Side-chain changes in a minibinder against Serratia holo-[acyl-carrier-protein] synthase

The target was holo-[acyl-carrier-protein] synthase from Serratia.

Target sequence: MNLGVDIIDIDRVATAITRSGDKLLHRLLTDDERRELGDITHNCERVAGFWAAKEAAVKALGTGFRLGIAFHDIEVRHDELGRPFYFFSGEFARLMKARGLAQSTLSISHCRTHAIAAAAFS

Starting minibinder: GGENFSPEELEFYRRILEKFGYASPDDSPDGISESDLRVAAAILSKAFRDDPEFARLFARALREQ

Computed backbone of the complex, before any changes:
């Protein structure tokens, strides 16, 4: 069973961006994700959502960000209705395939203080 | 409108979070707060409504302890 959930405090994301700036955002987010977000200083809740989604994915696979798995292996995209979904690459995609996991479900929500994501692979 | 969860439903979501995700020592030293639990439960309940097989998979996974 491949299930993961993560909760991220939006204020902690804002603090991490202030301290680490561009280096953190480039490690956490792909170029396409950063373009979608635009002005990061006004979108910390969305950054937190993308981050929670990537954390939930590695929890669902049971790996963490170890063994060659990086944040960029897990991309959050949106369909025509604005619904989030995963696009996997690199080592994460290789392990998904090796385990016969071909389908993923992603849900992201946030309130004023927290972002939360849930992932299920099958 | 706002979801009200029975104590049994909240316990189900709490067990999911403890087993599959919630492990951050920075969020709560005594486990997930009730407010965080309610937000997480709202997300999980939506996922379960959108995909009922998803709900059955989580319930099965908890029983296979």
């Amino acid at each position: 069973m491949n299930l993961g959930v993560d909760i991220i405090d939006i204020d902690r994301v804002a603090t991490a961006i202030t301290r680490s700036g561009d280096k953190l955002l480039h490690r956490l987010l792909t170029d396409d994700e950063r373009r979608e977000l635009g002005d990061i200083t006004h979108n910390c809740e969305r950054v937190a959502g993308f981050w929670a989604a990537k954390e939930a994915a590695v929890k669902a696979l049971g790996t963490g960000f170890r063994l060659g798995i990086a944040f960029h292996d897990i991309e959050v995209r949106h369909d025509e209705l604005g619904r989030p979904f995963y696009f996997f690459s690199g080592e994460f995609a290789r392990l998904m395939k090796a385990r016969g996991l071909a389908q993923s479900t992603l849900s992201i929500s946030h309130c004023r203080t927290h972002a939360i994501a849930a992932a299920a692979f099958s | 409108g706002g979801e009200n969860f029975s104590p049994e439903e909240l316990e189900f979501y709490r067990r999911i979070l403890e087993k599959f995700g919630y492990a951050s020592p920075d969020d709560s030293p005594d486990g997930i707060s009730e407010s965080d639990l309610r937000v997480a439960a709202a997300i999980l309940s939506k996922a379960f409504r959108d995909d009922p097989e998803f709900a059955r998979l989580f319930a099965r996974a908890l029983r296979e302890q």

All structures and outcomes here were computed, and none was measured in an assay.

1. I43W replaced an isoleucine in the binder's second helix that rested against target Ser109 and Ile116. Predicted affinity for I43W: a decline from the running best, at this point the starting design. The mutant could not be placed reliably on the target, so there were no new contacts to read. The rigid indole was probably too large for the space beside those two strand residues.

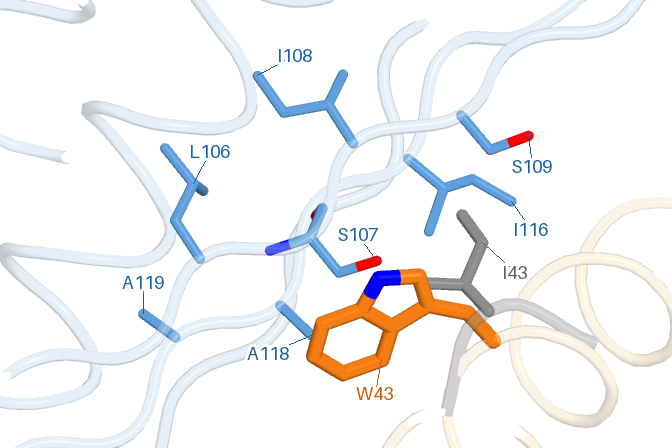
I43W laid onto the earlier design's pose, with the old side chain gray, the new one orange, and target residues including Ser107, Ser109 and Ile116 blue. In every panel, a dashed line is a polar contact in that particular model; a bond that most other predictions lack is treated as absent in the text.

2. I43L exchanged the same isoleucine, with its contacts to target Ser109 and Ile116, for its isomer. The expected effect on affinity was beneficial, and this mutant became the running best. Leu43 kept both partners and also reached target His110, Cys111 and His114, while binder Phe20 picked up target Gly4. Moving the branch one carbon away from the backbone likely let the same volume fit this patch better, and leucine is also more comfortable in a helix.

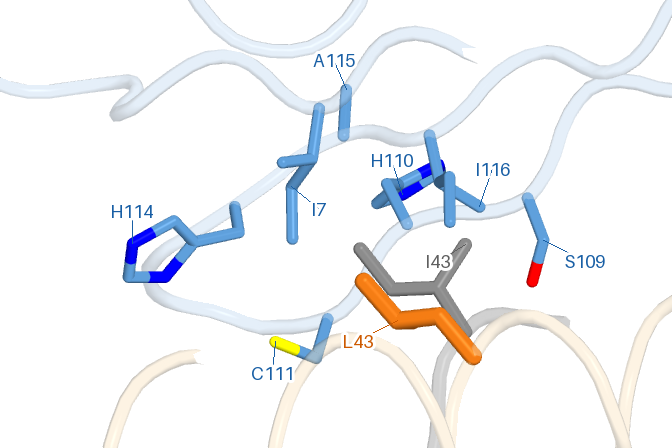
I43L, with the old binder laid onto the new pose, beside target Ser109, His110, Cys111, His114 and Ile116.

3. A40I enlarged a second-helix alanine that only grazed target Ile7 and Ile116. Modelled binding worsened, so the alanine stayed. Ile40 did settle against target Ile7, but binder Phe20 lost target Gly4 and binder Leu62 lost target Leu3. A stiff, beta-branched side chain here may have made its local contact at the expense of the fit elsewhere.

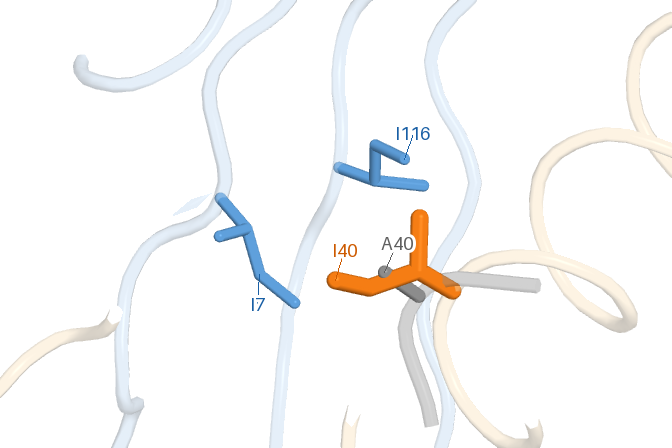
A40I with target Ile7 and Ile116.

4. F20L changed a first-helix phenylalanine that lay against target Leu3 and Gly4 and shared a backbone-to-backbone hydrogen bond with target Val5. The predicted verdict was a loss. Leu20 touched target Leu3 and Val5, but the Gly4 contact and the hydrogen bond were gone. Glycine leaves a strand's backbone exposed, and a flat ring plausibly covered that spot better while holding the two main chains in register.

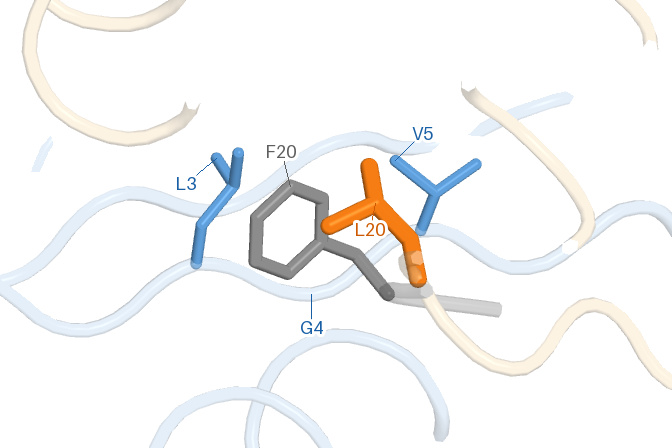
F20L with target Leu3, Gly4 and Val5.

5. A40K put a long, charged side chain in place of the alanine at the edge of target Ile7 and Ile116. Computed affinity showed no real departure from the running best, and the change was not kept. Lys40 leaned on target Ile7. Elsewhere, binder Ala47 gained a backbone hydrogen bond to target Ser107, while binder Phe20 lost its packing with target Leu3 and Gly4. Lysine may have been easier to accommodate than isoleucine because it can bend toward solvent.

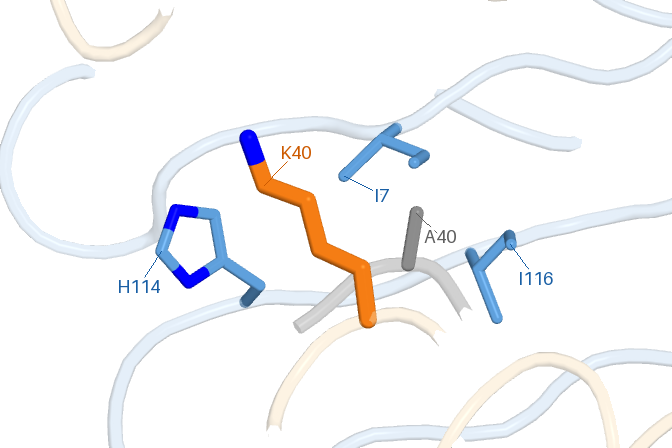
A40K with target Ile7, His114 and Ile116.

6. L43M replaced the leucine nestled among target Ser109, His110, Cys111, His114 and Ile116. The predicted effect on affinity was detrimental. Met43 gave up target Ser109, kept the others and added target Ile7 and Ala115. That wider reach did not help, perhaps because flexible methionine pays more to be held still and matched the site's shape less closely than leucine.

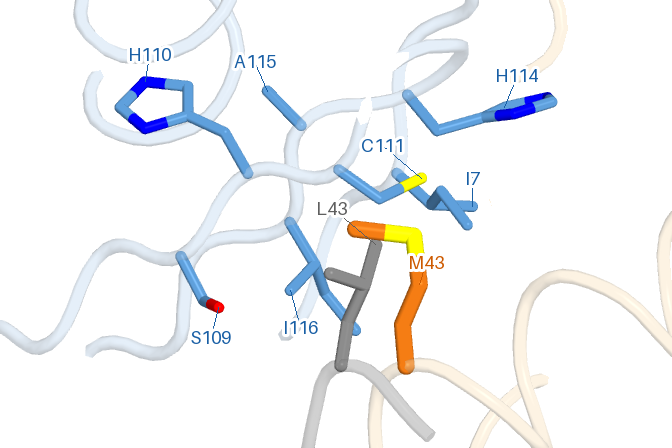
L43M with target Ile7, Ser109, His110, Cys111, His114, Ala115 and Ile116.

7. V39Y/A40I changed two neighbors in the second helix: Val39, which contacted target His114, and Ala40, which skimmed target Ile7 and Ile116. Binding was predicted to worsen sharply, and no dependable arrangement of the complex emerged. A40I alone had cost less, which suggested that the bulky tyrosine added to the trouble, either by itself or in combination with the isoleucine.

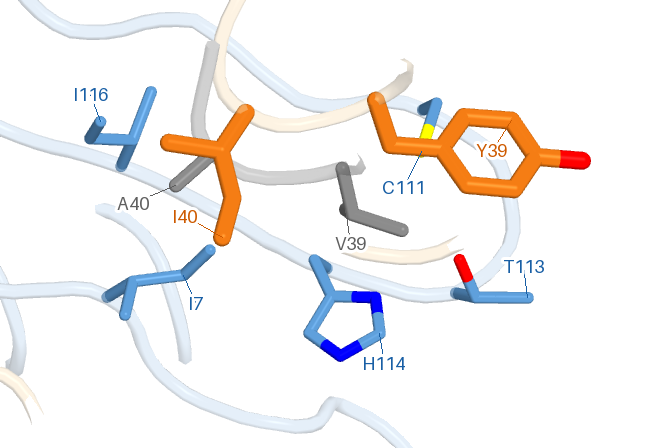
V39Y/A40I with target Ile7, Cys111, Thr113, His114 and Ile116.

8. L17R altered a first-helix leucine that made only glancing contact with target Val5 and Ile116. The computed verdict was a heavy loss. The binder no longer had a well-defined position on the target. Arginine would have brought a charge up to a hydrophobic surface, and the leucine may also have supported the binder's own core, so its light contact was a poor guide to its importance.

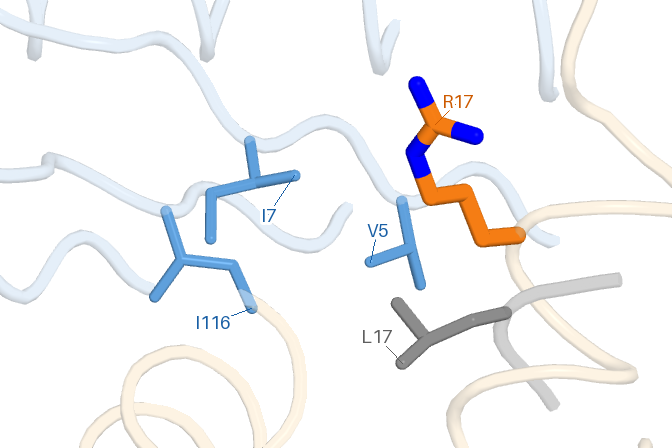
L17R with target Val5, Ile7 and Ile116.

9. F54L trimmed a third-helix phenylalanine that sat on target Thr105, Leu106, Ser107 and Ala118. Predicted affinity for F54L: a large improvement, making this the new running best. Leu54 traded target Leu106 for Ala120. Binder Leu43 gained target Ala115 and a backbone hydrogen bond to target Ser109, which binder Lys46 now touched too, while binder Ala61 and Leu62 let go of the target's N-terminal residues. The smaller side chain probably allowed the second helix to seat more closely against the strands.

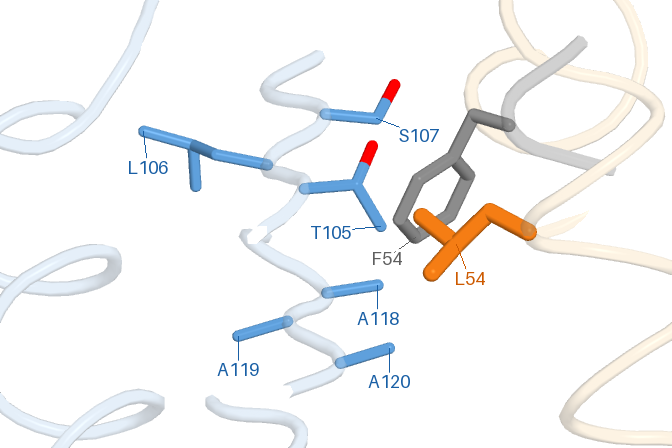
F54L with target Thr105, Leu106, Ser107, Ala118 and Ala120.

10. L43F/F58S changed binder Leu43, hydrogen-bonded to target Ser109 and packed against His110, Cys111 and His114 through Ile116, along with third-helix Phe58, which covered target Leu3, Val5 and Ala118. The modelled effect on affinity was severely detrimental. The binder shifted, leaving Phe43 against only target Ser109 and Ile116 and Ser58 scarcely reaching target Leu3. Crowding at one site and lost hydrophobic cover at the other were both plausible causes, and this pair could not separate them.

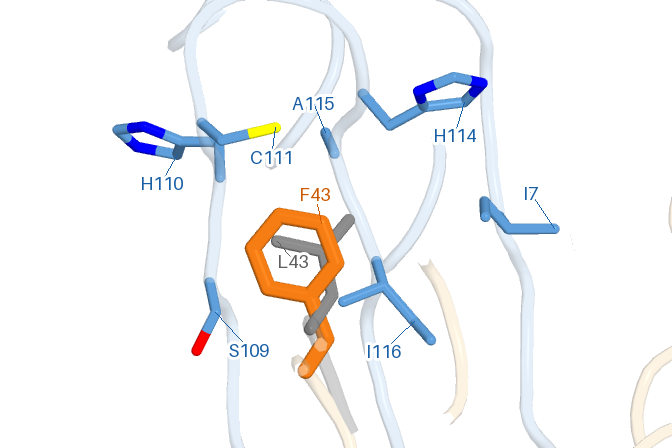
L43F with target Ser109, His110, Cys111, His114 and Ile116.

11. R60K swapped one positive residue for another in the third helix, where the arginine lay against target Met1. Predicted binding held about level, and the arginine was retained. Lys60 only brushed target Met1, while binder Leu54 added target Ala119. The contact at the tip of the target chain appeared to contribute little.

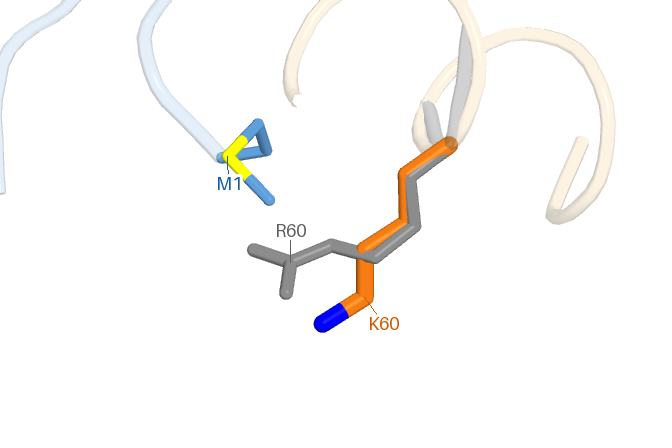
R60K with target Met1.

12. Y22F/A47D changed a loop tyrosine in faint contact with target Lys59 and a second-helix alanine that made a backbone hydrogen bond to target Ser107. The verdict on predicted affinity was a loss. Phe22 remained marginal, whereas Asp47 hydrogen-bonded to target Ser107 and Ser109, and binder Leu54 lost target Ala120. The new bonds may not have repaid the cost of stripping water from a carboxylate, although this mutant alone could not pin the decline on either change.

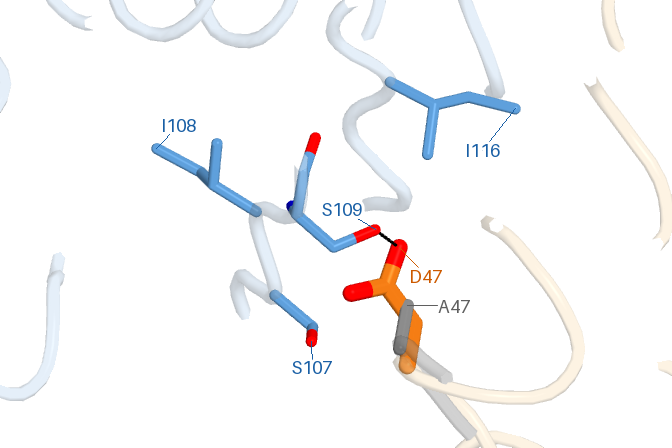
A47D with target Ser107, Ile108, Ser109 and Ile116.

13. Y22F/R60K paired removal of the tyrosine hydroxyl near target Lys59 with replacement of the arginine on target Met1. No appreciable effect on affinity was expected, and neither change was carried forward. Phe22 still hardly met target Lys59, and Lys60 had no consistent partner. Since R60K was neutral alone, Y22F looked harmless too, pointing to A47D as the likelier problem in the previous mutant.

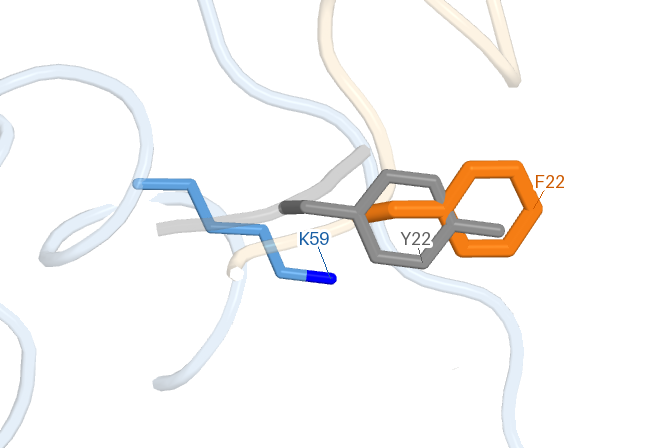
Y22F with target Lys59.

14. A40Q/L44F enlarged two residues a turn apart in the second helix: Ala40, on the fringe of target Ile7 and Ile116, and Leu44, which pressed against target Val5 and Ile116. Computed binding became much worse, with no trustworthy placement of the binder. Position 40 had accepted a long, flexible lysine, so crowding by Phe44 was a reasonable suspicion, but neither change was tested alone.

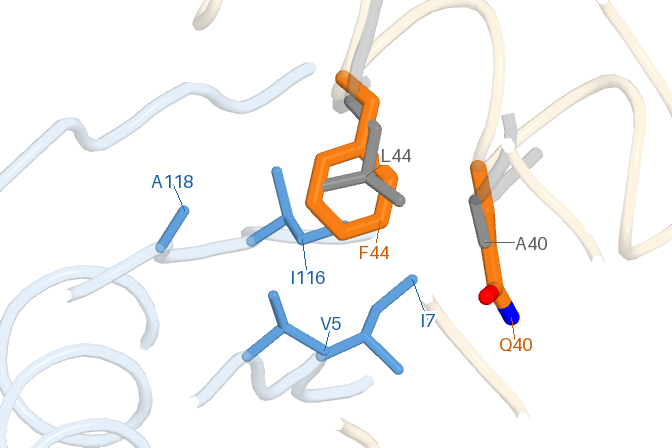
A40Q/L44F with target Val5, Ile7, Ile116 and Ala118.

15. F48V shrank a second-helix phenylalanine that only just reached target Ala118. The modelled verdict was a large loss. Val48 had no lasting contact with the target. Binder Ala47 lost its hydrogen bond to target Ser107, binder Leu54 lost target Thr105, and binder Lys46 traded target Ser109 for a hydrogen bond to the backbone of target His110. These scattered effects suggested that the ring had braced the binder's helices from within.

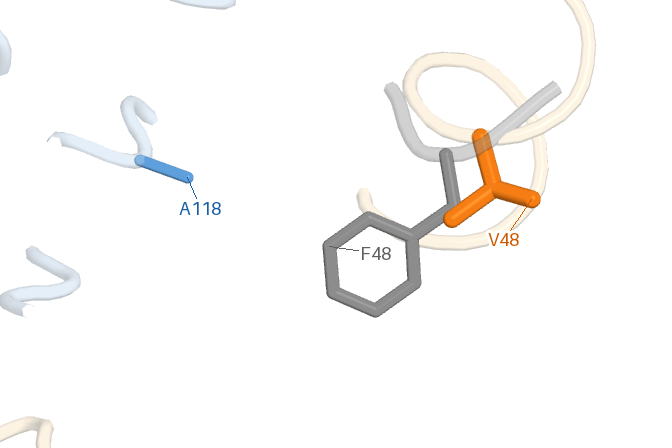
F48V with target Ala118.

16. L57I replaced a third-helix leucine lying loosely near target Met1, Leu3 and Ala120. Expected affinity for L57I: essentially no departure from the running best, which kept its leucine. Ile57 made firmer contact with target Leu3 and Ala120, but this peripheral site seemed to be served equally well by either isomer.

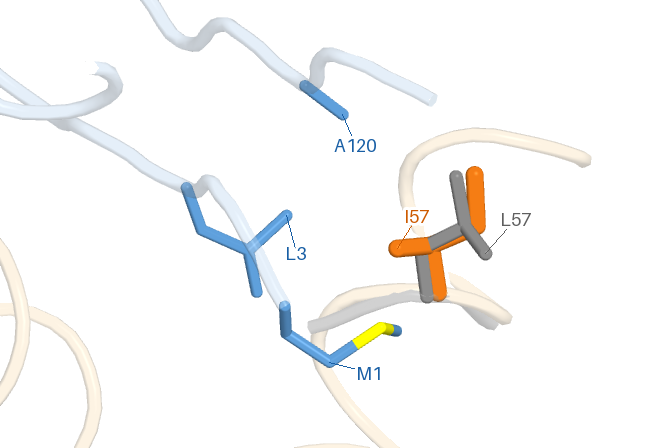
L57I with target Met1, Leu3 and Ala120.

17. A47S/L57I combined that swap near target Met1, Leu3 and Ala120 with a hydroxyl added to binder Ala47, the backbone hydrogen-bond partner of target Ser107. The predicted effect on affinity was strongly detrimental, and the bound arrangement became too uncertain to interpret. Because L57I was neutral alone, the serine was implicated, at least in this pairing. A polar group may have been poorly suited to so close an approach, and serine also favors helices less than alanine.

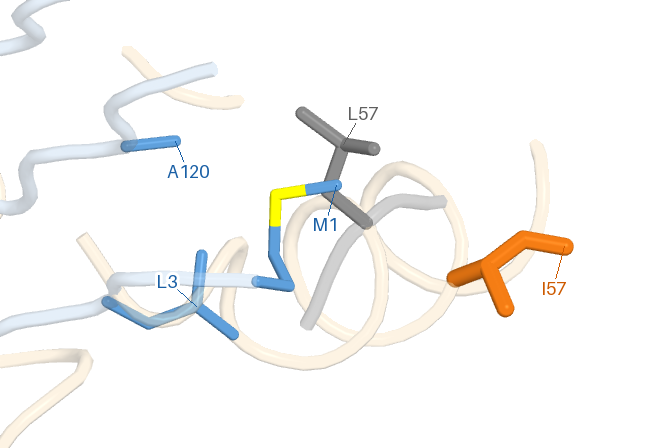
L57I laid onto the earlier design's pose, with target Met1, Leu3 and Ala120.

18. Y22E/D51N changed two binder loop residues: Tyr22, just within reach of target Lys59, and Asp51, hydrogen-bonded to target Thr105. Binding was predicted to improve, and both changes entered the running best. Glu22 still only grazed target Lys59. Asn51 lost the hydrogen bond and lightly touched target Thr105, Leu106 and Ser107, while binder Leu54 gained target Leu106 and Ala119. Glutamate may have attracted the lysine, or neutralizing position 51 may have let Leu54 settle, but neither contribution was isolated.

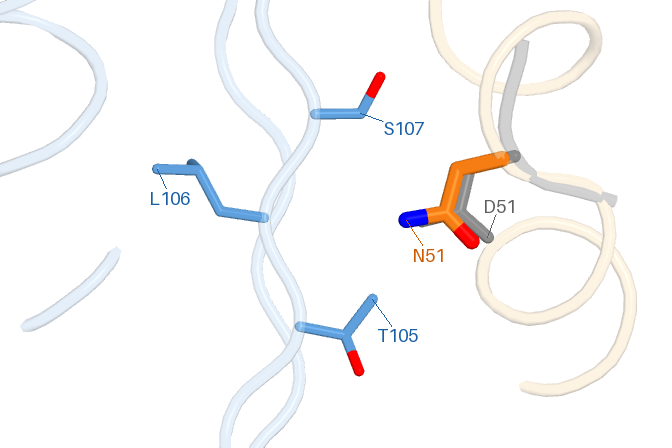
D51N with target Thr105, Leu106 and Ser107.

The best design overall carried Y22E/I43L/D51N/F54L. Its predicted binding was far better than the start's, and its interface was modelled with confidence.

Final sequence: GGENFSPEELEFYRRILEKFGEASPDDSPDGISESDLRVAAALLSKAFRDNPELARLFARALREQ

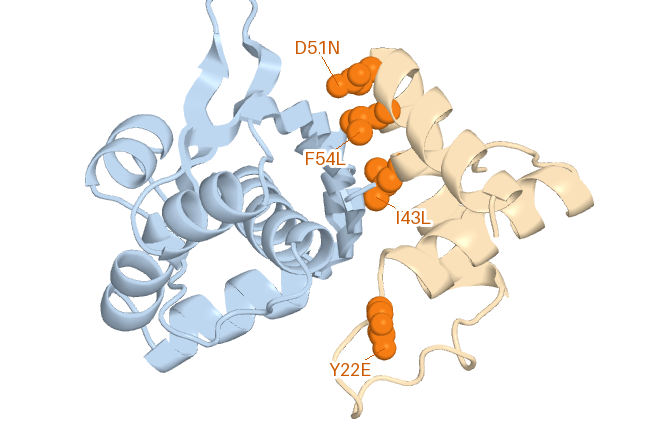
The whole final complex, with the target pale blue, the binder pale orange and the side chains that differ from the start as orange spheres.

Taken together, the predictions favored closely fitted hydrophobic side chains laid across the target's strands. Leucine was the best residue tried at binder position 43, against target His110, Cys111 and His114 through Ile116, and it far outdid phenylalanine at binder position 54, over target Thr105 through Ser107 and Ala118 through Ala120. Phenylalanine was preferred at binder position 20, over target Leu3 and Gly4. Binder Val39, Leu44 and Phe58 extended the hydrophobic face, though they were changed only in double mutants. Backbone hydrogen bonds tied binder Phe20, Gly21, Leu43 and Ala47 to target Val5, Lys59, Ser109 and Ser107, respectively.

The predictions also favored keeping binder Leu17, Phe48 and Ala47, despite their modest side-chain contact with the target, and adopting Glu22 and Asn51 as a pair. Conservative swaps at binder positions 57 and 60 made little difference. The binder changes they disfavored were large rings or methionine at 43, isoleucine at 40, arginine at 17, smaller aliphatic residues at 20 and 48, and probably polar residues at 47. Extra local contacts often brought no predicted gain, so a side chain was best judged by how the whole binder sat with it in place.